# Side-chain swaps in a minibinder against a DUF2513 domain-containing protein

The target was a DUF2513 domain-containing protein.

Target sequence: MKFNPEIARDILLDIEELHQHPESFVFSTSEKFNRAKKYDIDSISYHCDKLAEAGYIKWEPQYASDVLYIGFIGGITYDGHQFLETVRSEKIWRETKARTKKLGVVTINILSQIASNIISEMINGPK

Starting binder: MIFRFSDGKEYTAEQLKEMVREGARRAGYSREEAERLAESLDLAEAYALAYMYYRWDDPGFRRQFKRIVAERIAQ

Co-folded model of the target and the binder:
């Protein structure tokens, strides 16, 4: 399954709104999400895996017969919040997607690097 | 059907429901209330509560277990 930056961003925005510290956001279907409910559960599970591997969310998937049955999201991490703030802006997000589309290959690490570069350019300017 | 927690431990549906009954009793509910609770749950609900009980040493999971059980028993 290909990584989709829109799904990852939608999941993070939803967790920020739905998660109530110190409890977990718990789901068994996509319907528990707001933005992400339009995606199938396999896509949500895959992107939660990738967000957790990147260190952006606390993720504890529970299985039945080797298929995801219940997802537990313990919240967004410090690094996850920093990433979310870089991609929350529609201006930065649009430019991030445009640059990643030109590359033809997207990982969370590349996405994060591109978003950070855009912010650096805005701060330091073209001059 | 075998349910597998994220740490690799495996349970049957009846074992999950027993964990929910044990958790409800540990939270101060009667045996009768715990039985009624467990019978009222679908498998996903029982699985989620059983995992929260499994993680009882974590204050967040313990708090969440108690809140959900209190709400469900009040229904």
């Amino acid at each position: 399954m290909k990584f989709n930056p829109e799904i990852a961003r939608d999941i993070l925005l939803d967790i920020e709104e739905l998660h109530q510290h110190p409890e977990s956001f718990v789901f068994s279907t996509s319907e528990k999400f707001n933005r992400a409910k339009k995606y199938d559960i396999d896509s949500i599970s895959y992107h939660c895996d990738k967000l957790a591997e990147a260190g952006y969310i606390k993720w504890e998937p529970q299985y039945a017969s080797d298929v995801l049955y219940i997802g537990f999201i313990g919240g967004i991490t410090y690094d996850g919040h920093q990433f979310l703030e870089t991609v929350r802006s529609e201006k930065i997000w649009r430019e991030t997607k445009a640059r990643t589309k030109k590359l033809g290959v997207v990982t969370i690490n590349i996405l994060s690097q591109i978003a950070s570069n855009i912010i650096s350019e805005m701060i330091n300017g073209p001059k | 059907m075998i349910f597998r927690f994220s740490d690799g431990k495996e349970y049957t549906a009846e074992q999950l429901k027993e964990m929910v009954r044990e958790g409800a009793r540990r939270a101060g509910y009667s045996r009768e209330e715990a039985e009624r609770l467990a019978e009222s749950l679908d498998l996903a609900e029982a699985y989620a509560l059983a995992y929260m009980y499994y993680r009882w040493d974590d204050p967040g999971f313990r708090r969440q277990f108690k809140r959900i059980v209190a709400e469900r028993i009040a229904q």

None of these binders was made or tested, so every structure and binding effect here is a prediction.

## The helices facing target F72 and E23

The first variant was M52F/R55K. Binder M52, in helix 3, rested on target F72, and R55, in the following loop, formed a salt bridge with target E60. With both swaps, the binder was predicted to bind far less tightly. It could not be placed reliably on the target, so I couldn't tell whether the rigid ring, the shorter cation or both were responsible.

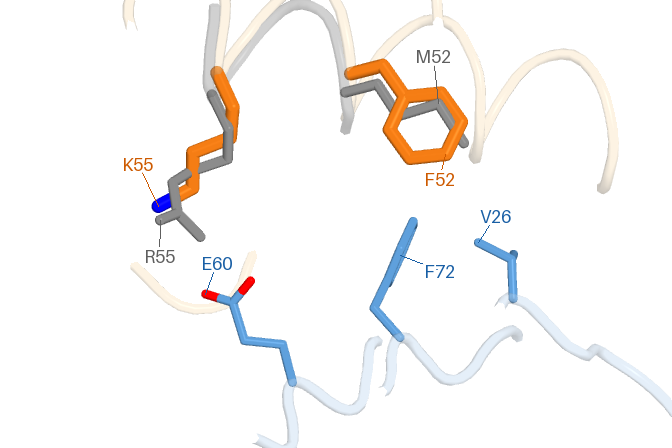
M52F/R55K beside target V26, E60 and F72, with old side chains in gray, new ones in orange and target residues in blue. In every panel, a dashed line is a polar contact in that particular model; the text counts only contacts that most of the models share.

G60Y replaced a helix 4 glycine that only grazed target P22 and E23. What came of it was a steep decline in predicted binding. No dependable pose emerged, and my guess is that the helix lay too close to the target loop to admit a ring.

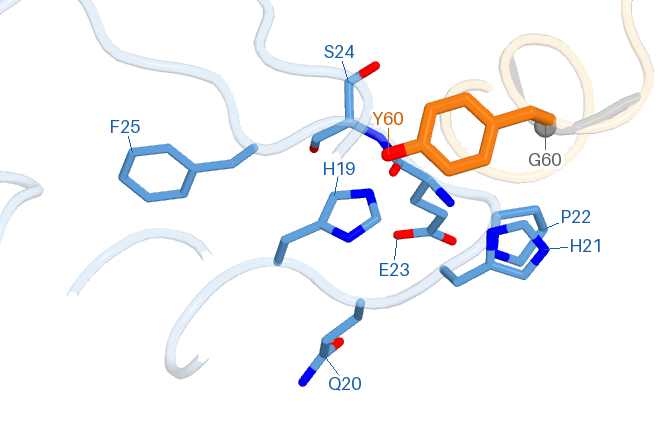
G60Y laid onto the parent's pose, with target H19, Q20, H21, P22, E23, S24 and F25.

A turn along the helix, Q64K changed a glutamine that leaned on target E23 and hydrogen-bonded to the backbone of target S24. Modelled recognition was far poorer than in the parent sequence. The lysine touched target E23, S24 and V26 without that bond. Helix 3 gained contacts while the binder's N-terminus let go of target A64 and S65, suggesting that the whole binder had shifted.

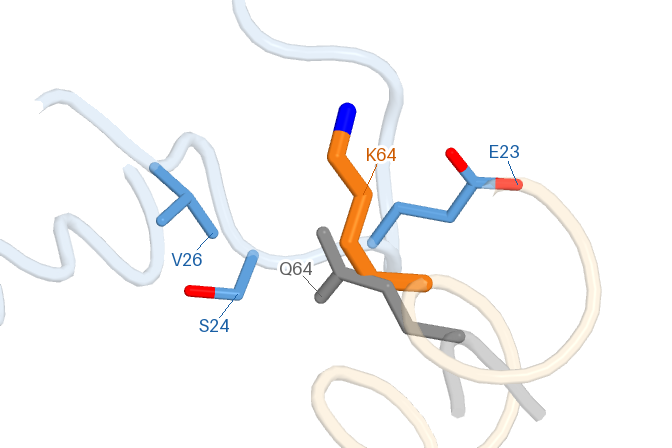
Q64K with target E23, S24 and V26.

## The N-terminal region and helix 3

I2H altered a binder residue whose backbone hydrogen-bonded to that of target S65. With histidine in place, predicted binding fell. The bond was gone, and the new residue only brushed target A64 and S65. Beta-branched isoleucine favors an extended chain, so it may have held the backbone in position.

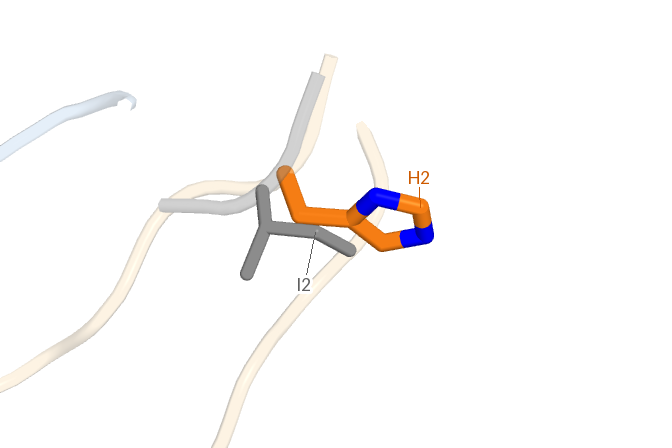
I2H, with no target residue near enough to draw.

A48L enlarged a helix 3 alanine in glancing contact with target V26, I70 and F72. My read of the prediction was a probable large loss in affinity. Leucine settled against target V26 and F72, and binder Y51 gained a hydrogen bond to target Q62, but binder R4 and Y47 lost theirs to the backbone of target Y63. The extra bulk probably wedged the paired strands apart.

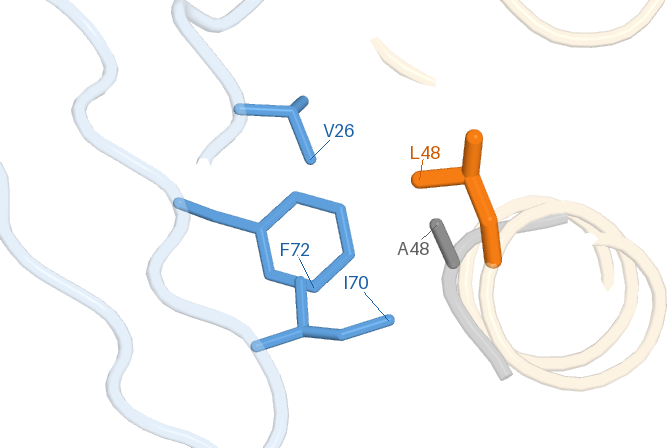
A48L with target V26, I70 and F72.

In the binder's strand, F5N replaced a phenylalanine that skimmed target Q62. With asparagine, the modelled binder appeared to bind less tightly. The residue itself stayed marginal, while binder Y47 traded its contacts with target Y63 for a hydrogen bond to target Q62, and binder A44 engaged target Y69. Perhaps the ring had braced the strand within the binder's fold.

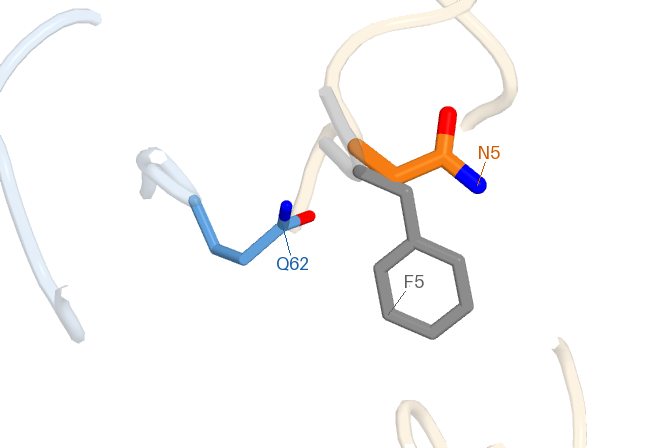
F5N with target Q62.

Q15E added a negative charge in helix 1, where the glutamine had no lasting contact with the target. Introducing it gave an improvement in predicted binding, and it joined the parent sequence. The glutamate made no lasting contact either, so the interface offered no explanation.

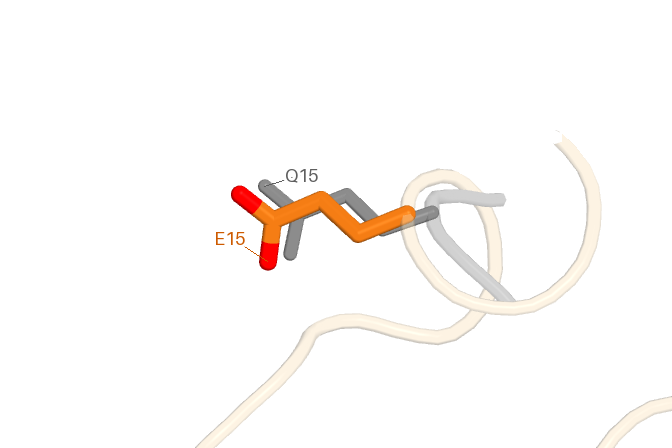
Q15E, with no target residue close enough to show.

## Around target E60 and Q62

F61Q removed a helix 4 ring that lay against target E60 and F72. Predicted recognition was about equal to that of the parent sequence, and the swap was not kept. Glutamine hydrogen-bonded to target S24 instead, while binder A48 closed on target F72. Those gains plausibly offset the lost packing.

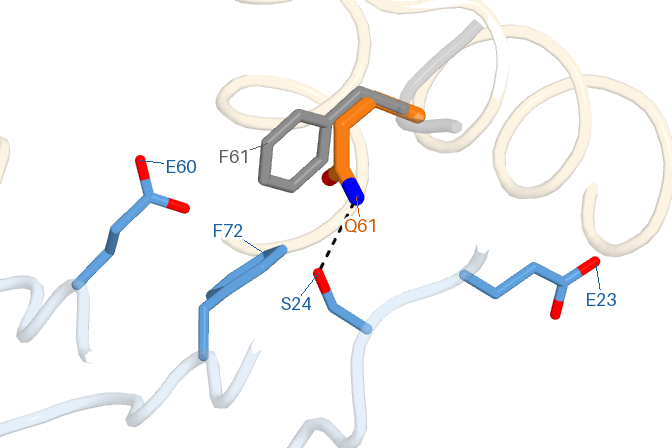
F61Q with target E23, S24, E60 and F72.

Y51E changed a helix 3 tyrosine that covered target E60, Q62 and F72 and hydrogen-bonded to that glutamate. With the swap in place, computed binding fell sharply, and no credible complex remained. It probably both emptied a packed site and set like charges face to face.

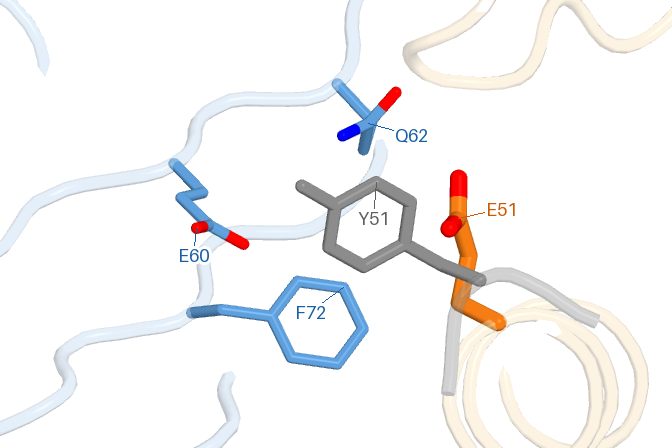
Y51E with target E60, Q62 and F72.

R4K/Y51L changed the same tyrosine along with binder R4, which lay along target Y63, paired with its backbone and formed a salt bridge with target D66. I read the prediction as a probable heavy loss in affinity. Again the pose was unresolved. Leucine lacks tyrosine's reach and hydroxyl, which could explain it, though the lysine may have shared the blame.

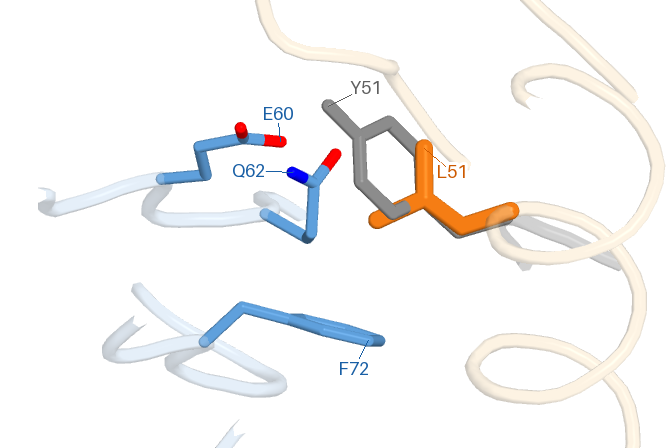
Y51L with target E60, Q62 and F72.

## The rims at target P61 and E23

Next came S6N/Q64M. Binder S6 sat against target P61 and E60 and made a backbone hydrogen bond to target Q62, while binder Q64 held target E23 and S24. With this pair, the binder was expected to bind less tightly. Asparagine kept serine's contacts and added packing against target Q62. Methionine touched target E23, S24 and V26 but lost the hydrogen bond to S24. I suspect that loss, though the swaps were not separated.

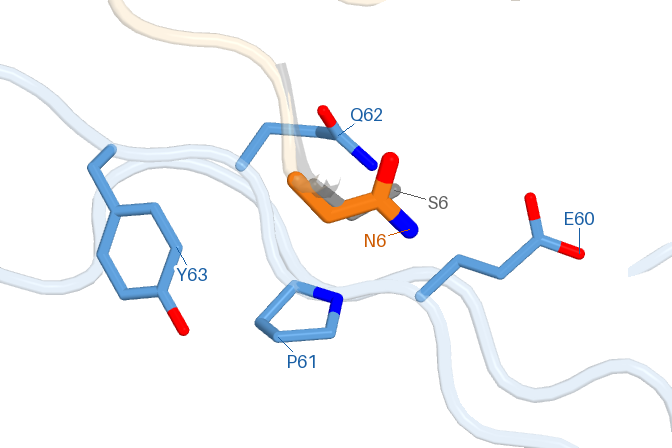
S6N with target E60, P61, Q62 and Y63.

L43M/R67I altered a helix 3 leucine just within reach of target Y69 and a helix 4 arginine salt-bridged to target E23. The result was a large decline in modelled binding. Methionine made firmer contact with target Y69, but isoleucine scarcely reached target E23, and binder R63 came off target P22. Losing the charge pair likely outweighed the added packing.

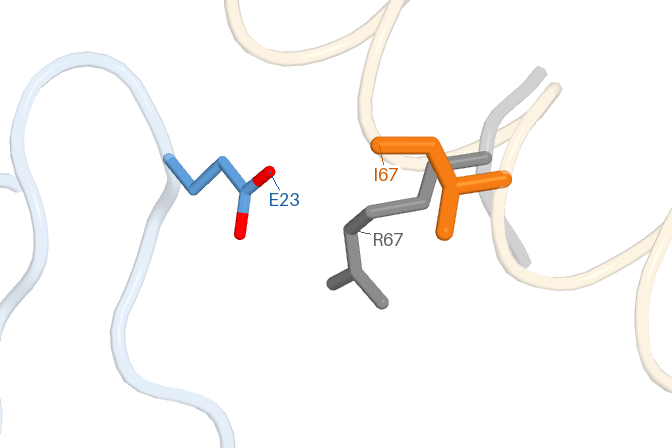
R67I with target E23.

## Across the target's sheet

F61K returned to the binder ring lying against target E60 and F72. In this variant, predicted recognition was improved over the parent sequence, and the swap was carried forward with Q15E. Lysine stayed on target F72 and formed a salt bridge with target E60. Elsewhere, binder A48 met target F72, and binder L43 took over from F3 against target Y69. Lysine probably suited the site because its aliphatic stem could cover the ring while its tip paired with the acid, a combination that neither phenylalanine nor glutamine offered.

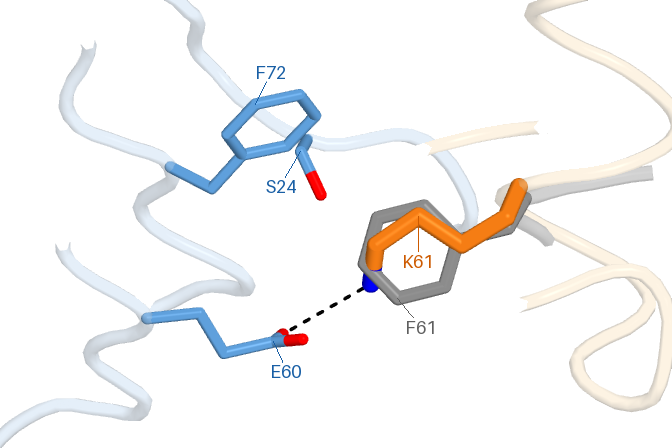
F61K with target S24, E60 and F72.

A44K/Y47M changed neighboring turns of helix 3. Binder A44 hardly reached target S28, Y69 and I70, whereas binder Y47 lay across target Q62, Y63, Y69 and I70 and hydrogen-bonded to the Y63 backbone. With both swaps in place, predicted binding rose, and this became the parent sequence. Lysine made full contact with the residues alanine had only approached. Methionine gave up target Y63 but kept the rest, and binder F3 and F5 settled onto target Y69 and Q62, respectively. The longer lysine may have filled a gap while the flexible methionine let the strand seat more closely, but neither could be credited alone.

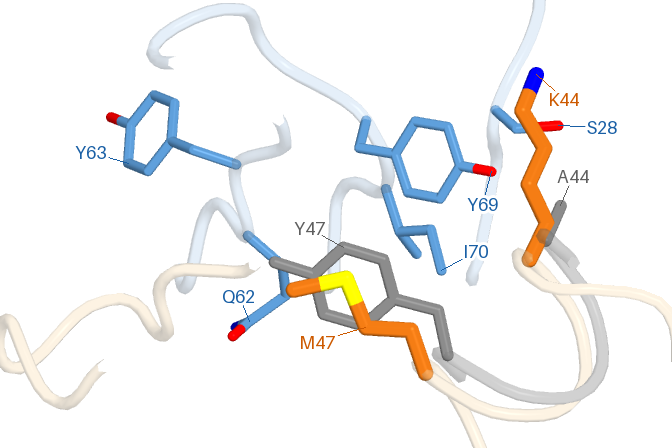
A44K/Y47M with target S28, Q62, Y63, Y69 and I70.

R4Y/Q64H replaced the arginine that engaged target Y63 and D66 and the glutamine that engaged target E23 and S24. My reading of the prediction was that affinity probably dropped a long way. Tyrosine preserved the contacts with target Y63, and histidine kept the hydrogen bond to target S24. However, the salt bridge to target D66 vanished, and binder S6 pulled away from target E60 and P61. That pointed toward the missing arginine, although histidine may have fitted poorly despite its bond.

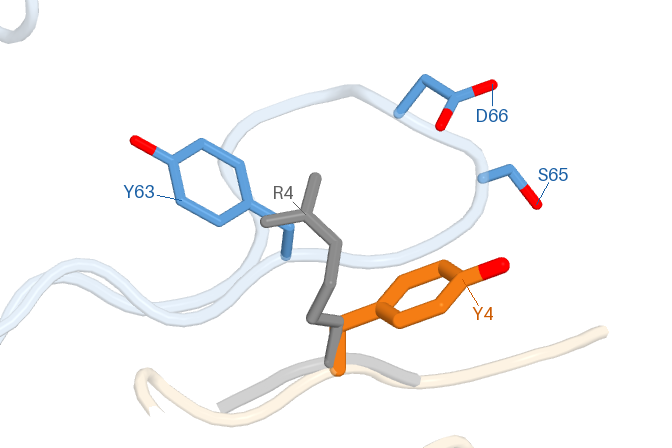
R4Y with target Y63, S65 and D66.

M47F/Q64Y put rings in place of that same glutamine and of the methionine resting on target Q62, Y69 and I70. With these swaps, the binder was predicted to bind much less tightly. Phenylalanine kept methionine's partners, while tyrosine lay against target E23 and V26 and abandoned target S24. Binder S6 and Y51 gained hydrogen bonds to target Q62, but packing loosened at binder M1, R4 and S6. As with Q64K, disturbing the helix 4 anchor may have unsettled the strand, though phenylalanine could have contributed.

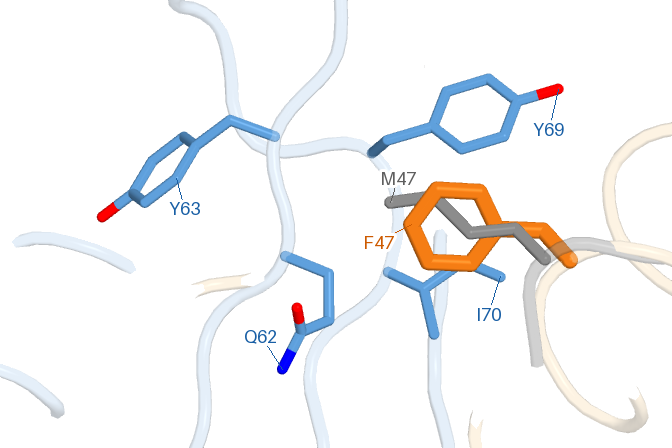
M47F with target Q62, Y63, Y69 and I70.

## The whole interface

The best design carried Q15E/A44K/Y47M/F61K. It was predicted to bind far better than the start, with a confidently modelled interface.

Final sequence: MIFRFSDGKEYTAEELKEMVREGARRAGYSREEAERLAESLDLKEAMALAYMYYRWDDPGKRRQFKRIVAERIAQ

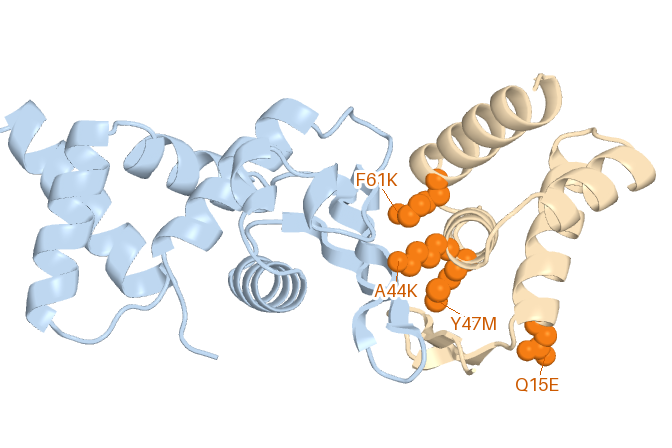
The final complex, with the target in pale blue, the binder in pale orange and the side chains of Q15E/A44K/Y47M/F61K as orange spheres.

The predictions favor a binder whose N-terminal segment pairs with the target's backbone, through I2, R4 and S6 opposite target S65, Y63 and P61. They favor hydrophobic residues at binder positions 2 and 5, and an arginine at 4 to reach target D66.

Over the target's sheet, they prefer tyrosine at binder position 51, a small residue at 48, and the long, flexible pair K44 and M47. The target's acids appear to want cations: binder R55 and K61 at target E60, and binder R63 and R67 at target E23. Binder position 64 is best left as glutamine, since every variant that replaced it fared worse, although only Q64K did so alone. Glutamate at binder position 15 is favored for reasons the contacts do not reveal.

The predictions argue against bulk at binder positions 48 and 60, an acid facing target E60, and extra packing bought at the cost of a salt bridge or the strand pairing.